A minibinder against a Sediminispirochaeta thioesterase superfamily protein

The target was a thioesterase superfamily protein from Sediminispirochaeta, possibly a single domain of it. Its site comprised a strand, a helix and the neighboring loops.

The target sequence: MTHSYTLTVRSYECDMHRHVNNAVYLNYLEAARMGFLNDVNFGYEAFLDAGYALFIANINIAYKAPAFLNDMLTVETTPIKRKRLSGIFLQEIKRQEALLARAEVTWACVNRSGKPVPLPEEFSGPWLNPEPVTVA

The starting binder, a minibinder of 71 residues: SDEPAPVPRRRLDLFARRNDEAVKRQIRAFLGSFSDKLRDGYEVNASIRFEPVGPGRWRVDVEQSLRPLSS

Structure prediction before any mutation:
Amino acid sequence: MTHSYTLTVRSYECDMHRHVNNAVYLNYLEAARMGFLNDVNFGYEAFLDAGYALFIANINIAYKAPAFLNDMLTVETTPIKRKRLSGIFLQEIKRQEALLARAEVTWACVNRSGKPVPLPEEFSGPWLNPEPVTVA
Amino acid sequence: SDEPAPVPRRRLDLFARRNDEAVKRQIRAFLGSFSDKLRDGYEVNASIRFEPVGPGRWRVDVEQSLRPLSS
Repeated sequence: MTHSYTLTVRSYECDMHRHVNNAVYLNYLEAARMGFLNDVNFGYEAFLDAGYALFIANINIAYKAPAFLNDMLTVETTPIKRKRLSGIFLQEIKRQEALLARAEVTWACVNRSGKPVPLPEEFSGPWLNPEPVTVA
Repeated sequence: SDEPAPVPRRRLDLFARRNDEAVKRQIRAFLGSFSDKLRDGYEVNASIRFEPVGPGRWRVDVEQSLRPLSS
């Protein structure tokens, strides 16, 4: 399924050239992933307390267009791959229909030692898996 | 035909103990502004890999490349 997270660009997110800086796009992606986890009731604080974390192992991002102060943005998050210990989210940052950035974000479940481990059953849900028939 | 010249791929290895914000600042400095590259007809592609190397310690490998905005 595709989750949508909306935001408005704030002045402190822009550099002196009025553009959102490149690192802030990564913050938008992170906020959208957390919004997704919250909406599906993942329970991330309980997950941390149980000795796990979702570690971001890799981000591949294409910056395609700038974002500006007061832009209303939508960050879409879609699971596109699931492996035994990890998965990949496709995330797209849009202003209306204009694509500003596209990213593939690889996550892994890790224990307190930072070692990849399977996601515990009580924190597993179908929402982490690619949908085989979702076509727009 | 005078197509845009290839831009070299850039790599950055960081060794960070903690704090994603410090790493993001280093990545920002490494990637620089992308608006000039967009104006010149390129999208900016970045691969950012995070490798845990110990408790509270991790390596960040950043690679940047450019692609024409032809589509």

Structures and outcomes alike came from computation, with nothing measured by experiment. At the outset, the binder's second strand paired with the target strand running from Phe55 to Tyr63, while its helices lay near target residues His19 to Glu30. Each trial made replacements in the parent, meaning the best design up to that point.

Trial 1 was Ser35Gln: predicted binding improved over the parent. Serine, in the binder's second helix, had rested against target His19. Glutamine kept that contact and added a hydrogen bond to the backbone of target Val20, so its longer reach probably helped. This variant became the parent.

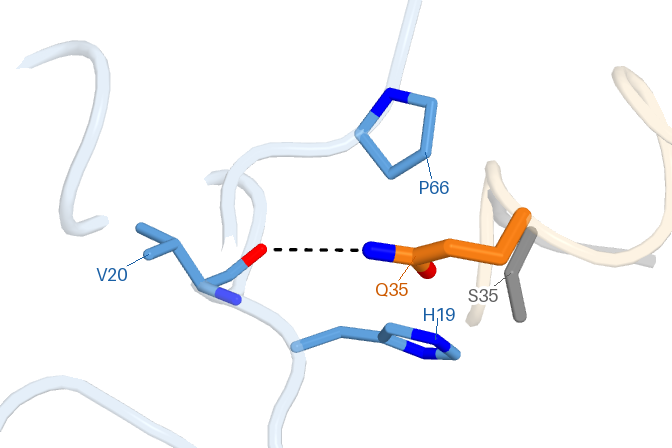
Ser35Gln near target His19, Val20 and Pro66, with the old side chain in gray, the new one in orange and target residues in blue. The close-ups each come from a single predicted structure, whose polar contacts are dashed; the discussion ignores those that don't recur across predictions.

With Lys24Phe and Gln35Trp in place for trial 2, predicted binding was about the same as the parent's. Lys24, in the first helix, had formed a salt bridge with target Glu30 and a hydrogen bond with Asn27, whereas phenylalanine simply lay against Leu26 and Asn27. Tryptophan stayed on target His19 but lost the bond to Val20. Aromatic packing may have offset the missing polar bonds. Neither replacement was kept.

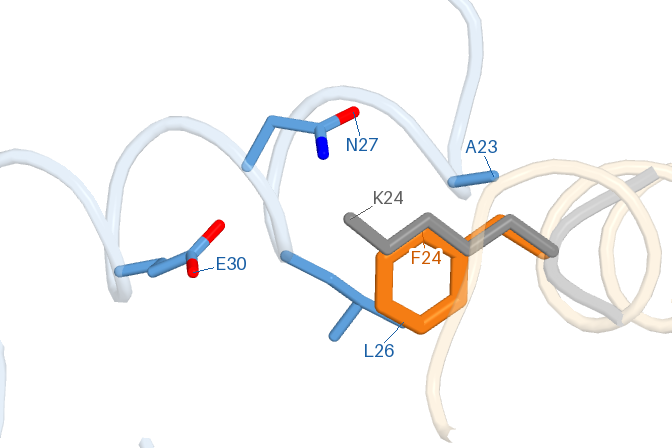
Lys24Phe beside target Leu26, Asn27 and Glu30.

In trial 3, the complex bearing Leu31Pro and Phe50Tyr was predicted to be looser than the parent's. Tyrosine reproduced phenylalanine's contacts along the target strand, but proline gave up leucine's contact with target Asn22. The binder shifted, and the hydrogen bonds from its Lys24 to target Asn27 and its Gly32 to Asn22 disappeared. Proline, which lacks a backbone amide hydrogen, may have disturbed the first helix, although the pairing left the cause uncertain. Both were dropped.

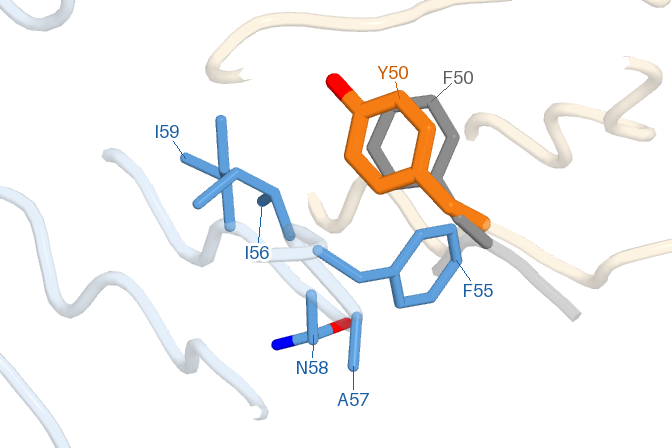
Phe50Tyr along the target strand from Phe55 to Ile59.

The computed verdict on Pro52Asn, in trial 4, was unchanged binding. Proline, in the binder's second strand, had touched target Phe55, while asparagine found no lasting partner. That contact apparently mattered little, and the parent stood.

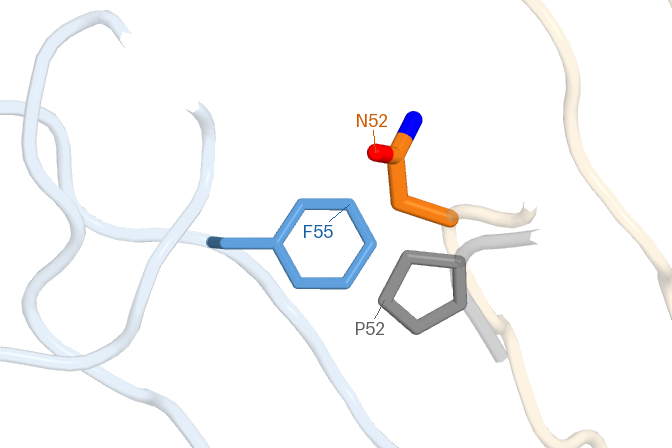
Pro52Asn near target Phe55.

One would expect the Arg28Tyr variant of trial 5 to bind more weakly than the parent. Arginine, in the first helix, had lain against target Asn21 and Asn22, with a backbone hydrogen bond to the latter. Tyrosine touched Ala23 instead, and binder Lys24 lost its bond to target Asn27. A rigid ring may have fitted poorly so close to the target helix, and it was discarded.

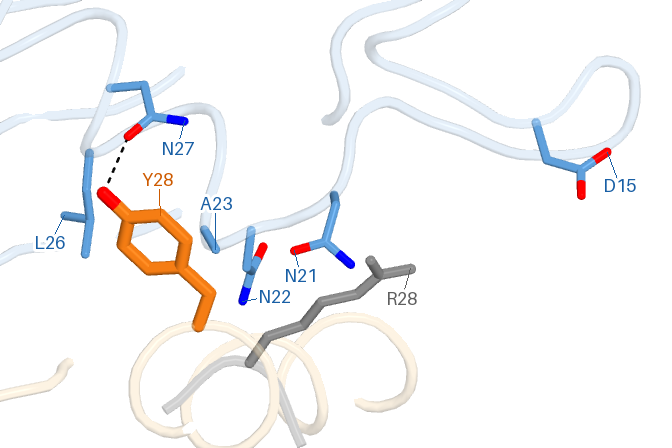
Arg28Tyr near target Asn21, Asn22 and Ala23.

Trial 6 was Leu31Arg: predicted binding deteriorated relative to the parent. Arginine left leucine's place on target Asn22, reaching Asn21 and forming a salt bridge with Asp15. The binder shifted, and its Lys24 again lost the bond to target Asn27. The new charge pair seemingly did not compensate for the rearrangement, so leucine stayed.

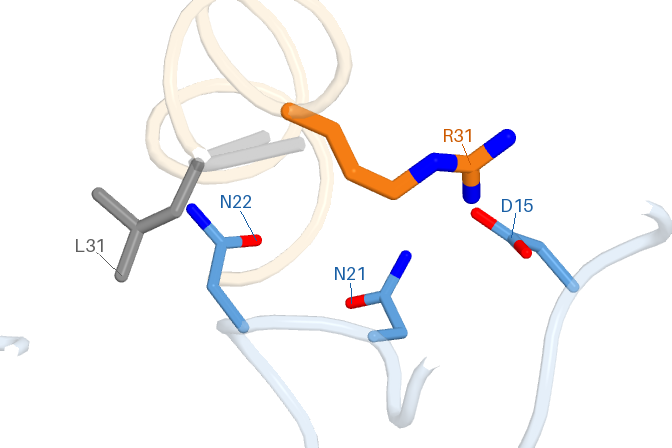
Leu31Arg near target Asp15, Asn21 and Asn22, with the old binder superimposed on the new pose.

With Trp58Ile in place for trial 7, predicted binding was stronger than the parent's. Both side chains, projecting from the binder's third strand, packed against target Phe55, so the contacts did not explain the gain. Isoleucine is smaller and favors strands, which might have played a part. It was carried forward.

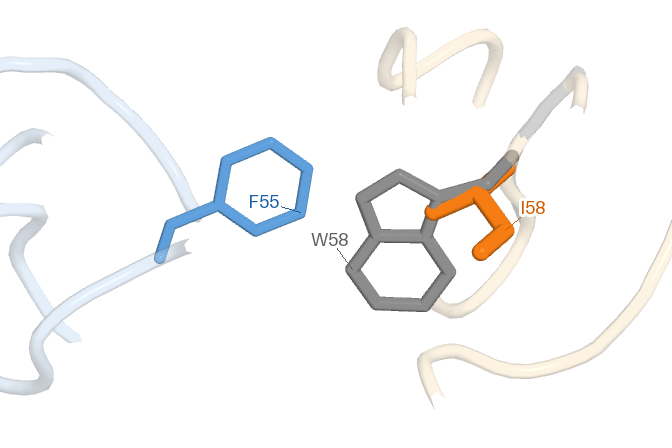
Trp58Ile next to target Phe55.

In trial 8, the complex bearing Arg28Ala and Asn45His was predicted to be tighter than the parent's. Alanine traded arginine's contacts with target Asn21 and Asn22 for packing on Ala23. Histidine, in the second strand, sat on target Ala62 as asparagine had, and binder Phe34 took over the contact with target Ala65 from Leu38. Tyrosine at 28 had also touched Ala23, so any benefit from alanine may have lain in its small size. The credit could not be divided, and both replacements entered the parent.

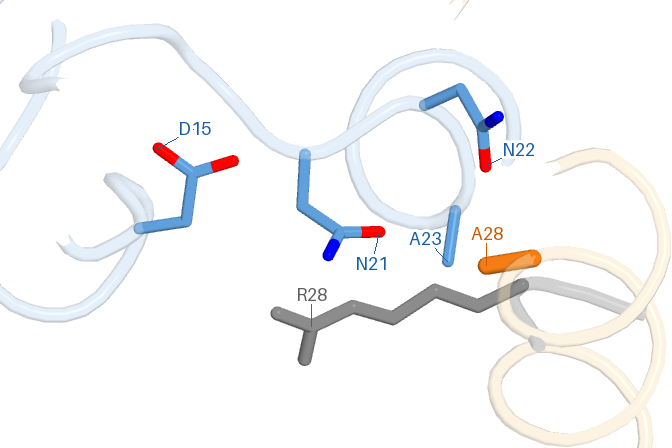
Arg28Ala near target Asn21, Asn22 and Ala23.

The computed verdict on Pro52Ile with Gly56Asp, in trial 9, was unchanged binding. Isoleucine retained proline's contact with target Phe55 and extended to Gly114, while binder loop position 56 had no persistent contact as either residue. Binder Glu21 also came near the like charge of target Glu30. The extra packing brought no evident net benefit, and the pair was set aside.

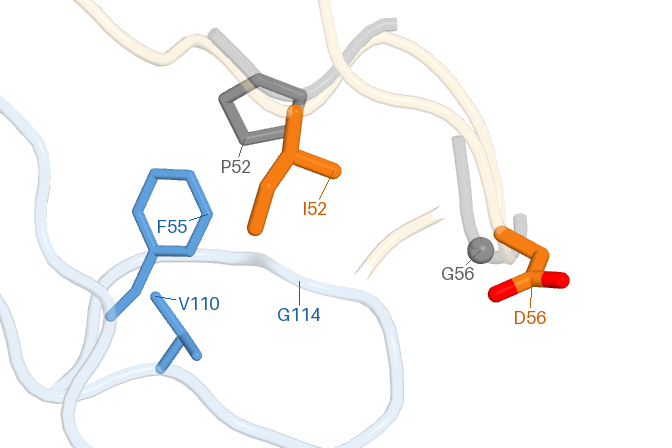
Pro52Ile and Gly56Asp, with target Phe55, Val110 and Gly114.

One would expect the Arg18Ala variant of trial 10 to bind about as tightly as the parent. This loop arginine had only grazed target Gly114, and alanine made no regular contact, so there was probably little to lose. The parent was retained.

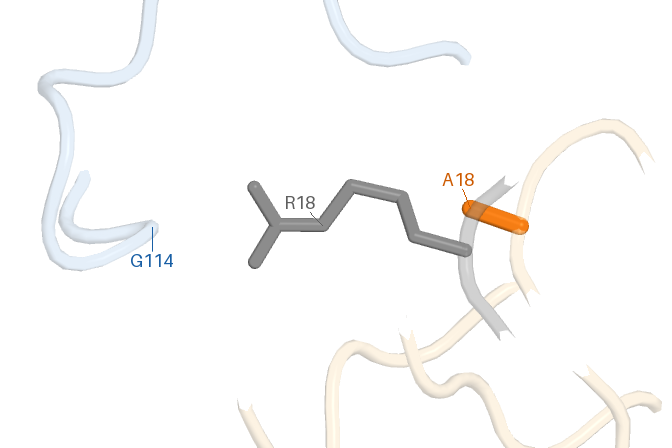
Arg18Ala near target Gly114.

Trial 11 was Arg49Met: predicted binding held steady against the parent. Although position 49 belonged to the pairing strand, both side chains merely brushed target Ala57 and Asn58. The positive charge seemed unimportant here, and methionine was not adopted.

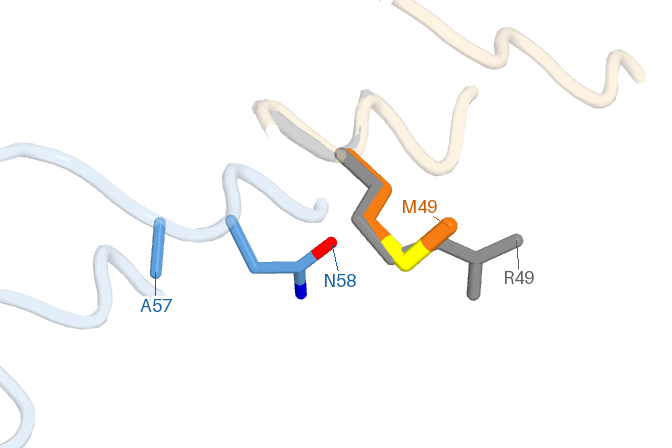
Arg49Met beside target Ala57 and Asn58.

With Leu31Val in place for trial 12, predicted binding was about the same as the parent's. Leucine had nestled against target Asn22 and Tyr63, which the shorter valine scarcely reached. Meanwhile binder Ala28 met target Asn22, and binder Glu21 hydrogen-bonded to Asn27, perhaps making up the difference. Valine appeared less disruptive than arginine or proline, but leucine remained.

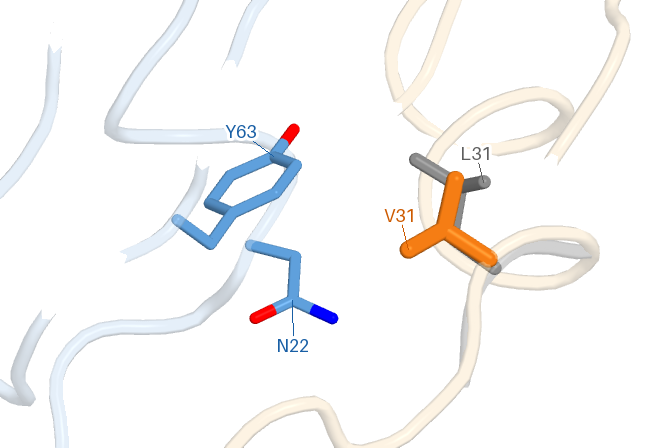
Leu31Val near target Asn22 and Tyr63.

In trial 13, the complex bearing Ser47His was likely no different from the parent's in predicted strength. Serine, in the second strand, had hydrogen-bonded to target Asn60, whereas histidine leaned on both Asn58 and Asn60. This looked like an even exchange of a polar bond for packing, and serine stayed.

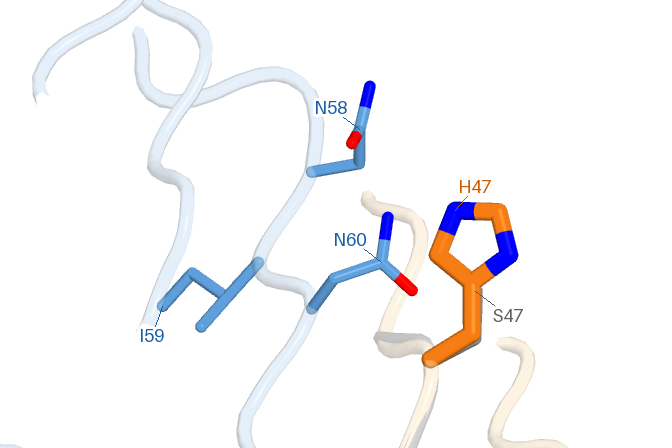
Ser47His over target Asn58, Ile59 and Asn60.

The computed verdict on Ala28Thr, in trial 14, was reduced binding. Where alanine had packed on target Ala23, threonine touched Asn21 and hydrogen-bonded to the Ala23 backbone. The added bond did not account for the decline. Threonine's branched side chain suits helices less well and may have crowded this spot, as tyrosine may have done. Alanine was retained.

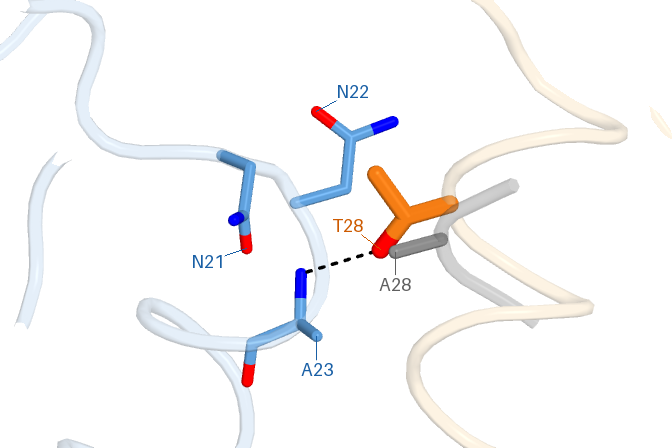
Ala28Thr beside target Asn21, Asn22 and Ala23.

One would expect the Arg49Gly variant of trial 15 to bind just as tightly as the parent. Even without a side chain, the position kept its faint contact with target Ala57 and Asn58. Together with the methionine result, this suggested that the side chain contributed little. The parent did not change.

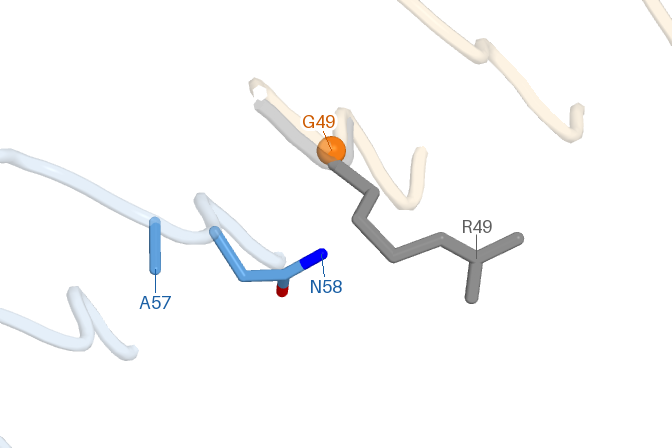
Arg49Gly beside target Ala57 and Asn58.

Trial 16 was Ser47Asn with Pro52Arg: predicted binding improved over the parent. Asparagine moved the hydrogen bond at position 47 from target Asn60 to Asn58. Arginine left proline's contact with Phe55, lay against target Gly114 and hydrogen-bonded to the Ser113 backbone. Binder Glu21 also gained a bond to target Asn27. Neither asparagine nor isoleucine at 52 had bonded to that loop, so arginine's long polar reach was a plausible contributor, though it was never tested alone. Both replacements were carried forward.

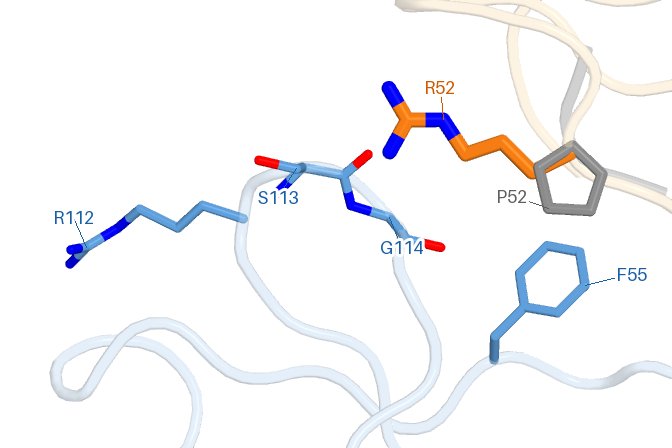
Pro52Arg near target Phe55, Arg112, Ser113 and Gly114.

With Lys24Ser and Gln35Tyr in place for trial 17, predicted binding was weaker than the parent's. Serine lost the salt bridge to target Glu30 and hardly reached Leu26 and Asn27. Tyrosine kept glutamine's contacts, by then target His19 and Pro66, and added Phe68. Elsewhere, binder Glu21, Leu31 and Phe34 lost their links to target Asn27, Tyr63 and Tyr25, respectively. Phenylalanine at 24 had also forfeited the salt bridge, without a net penalty, so lost packing may have mattered here, though tyrosine could have shared the blame. Neither was kept.

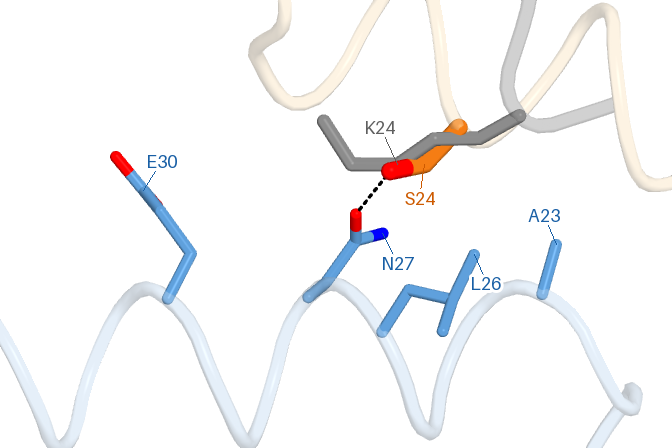
Lys24Ser beside target Leu26, Asn27 and Glu30.

In trial 18, the complex bearing Pro4Arg was predicted to be about as tight as the parent's. Neither residue, in a loop near the binder's amino terminus, stayed in touch with the target, which probably explained the indifference. The parent stood.

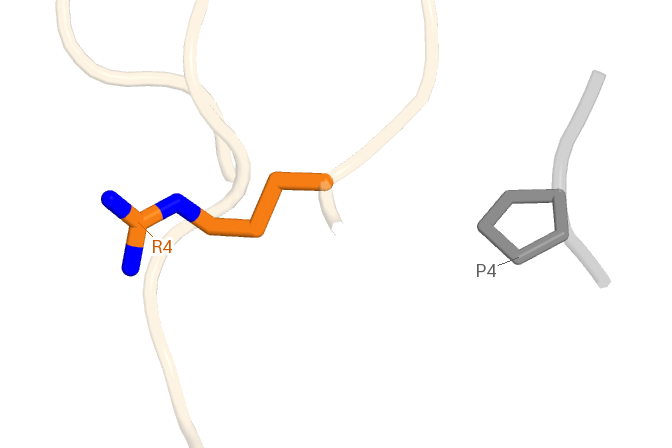
Pro4Arg, with the old binder superimposed on the new pose and no target residue near enough to draw.

The best design overall came from trial 16 and carried Arg28Ala, Ser35Gln, Asn45His, Ser47Asn, Pro52Arg and Trp58Ile. It was predicted to bind far better than the starting binder, and its interface was modelled with confidence.

Its sequence: SDEPAPVPRRRLDLFARRNDEAVKRQIAAFLGSFQDKLRDGYEVHANIRFERVGPGRIRVDVEQSLRPLSS

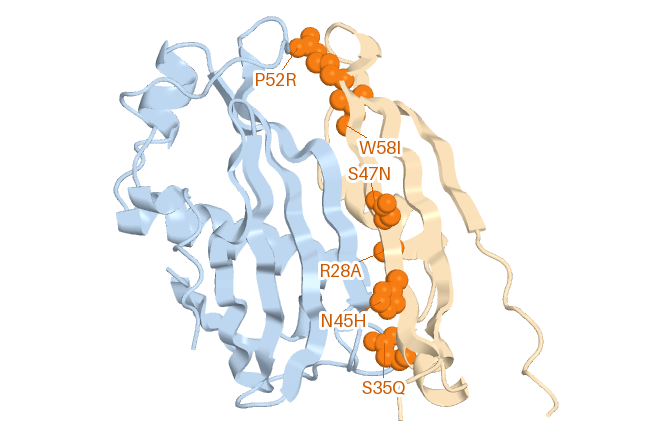
The whole final complex, with the target in pale blue, the binder in pale orange and side chains that differ from the start as orange spheres.

So what did the predictions favor against this target? The foundation was a paired strand, with the backbones of binder Val44, Ala46, Ile48 and Phe50 bonded to target Tyr63, Ile61, Ile59 and Ala57. Hydrophobic side chains accompanied it: binder Ile48 on target Leu26 and Ile59, Phe50 on Phe55 through Ile59, and Phe34 against Tyr25 and Tyr63. Binder Glu43 paired with the charge of target Lys64. Most of these positions were never varied, so their importance was inferred from the structures.

Around that foundation, the predictions favored glutamine at binder position 35 beside target His19, isoleucine over tryptophan at 58, and an aliphatic residue at 31. At 24 they appeared to favor a side chain large enough to reach target Leu26 and Asn27, with lysine also pairing with Glu30. Alanine at 28 was favored together with histidine at 45, and asparagine at 47 together with an arginine at 52 that reached the target's Ser113 backbone. Positions 4, 18 and 49 seemed to matter little.

The choices to avoid, on these predictions, were tyrosine or threonine at 28, arginine and probably proline at 31, and serine at 24 combined with tyrosine at 35. Along the binder's first helix, a close fit seemed to count for more than an extra hydrogen bond or salt bridge.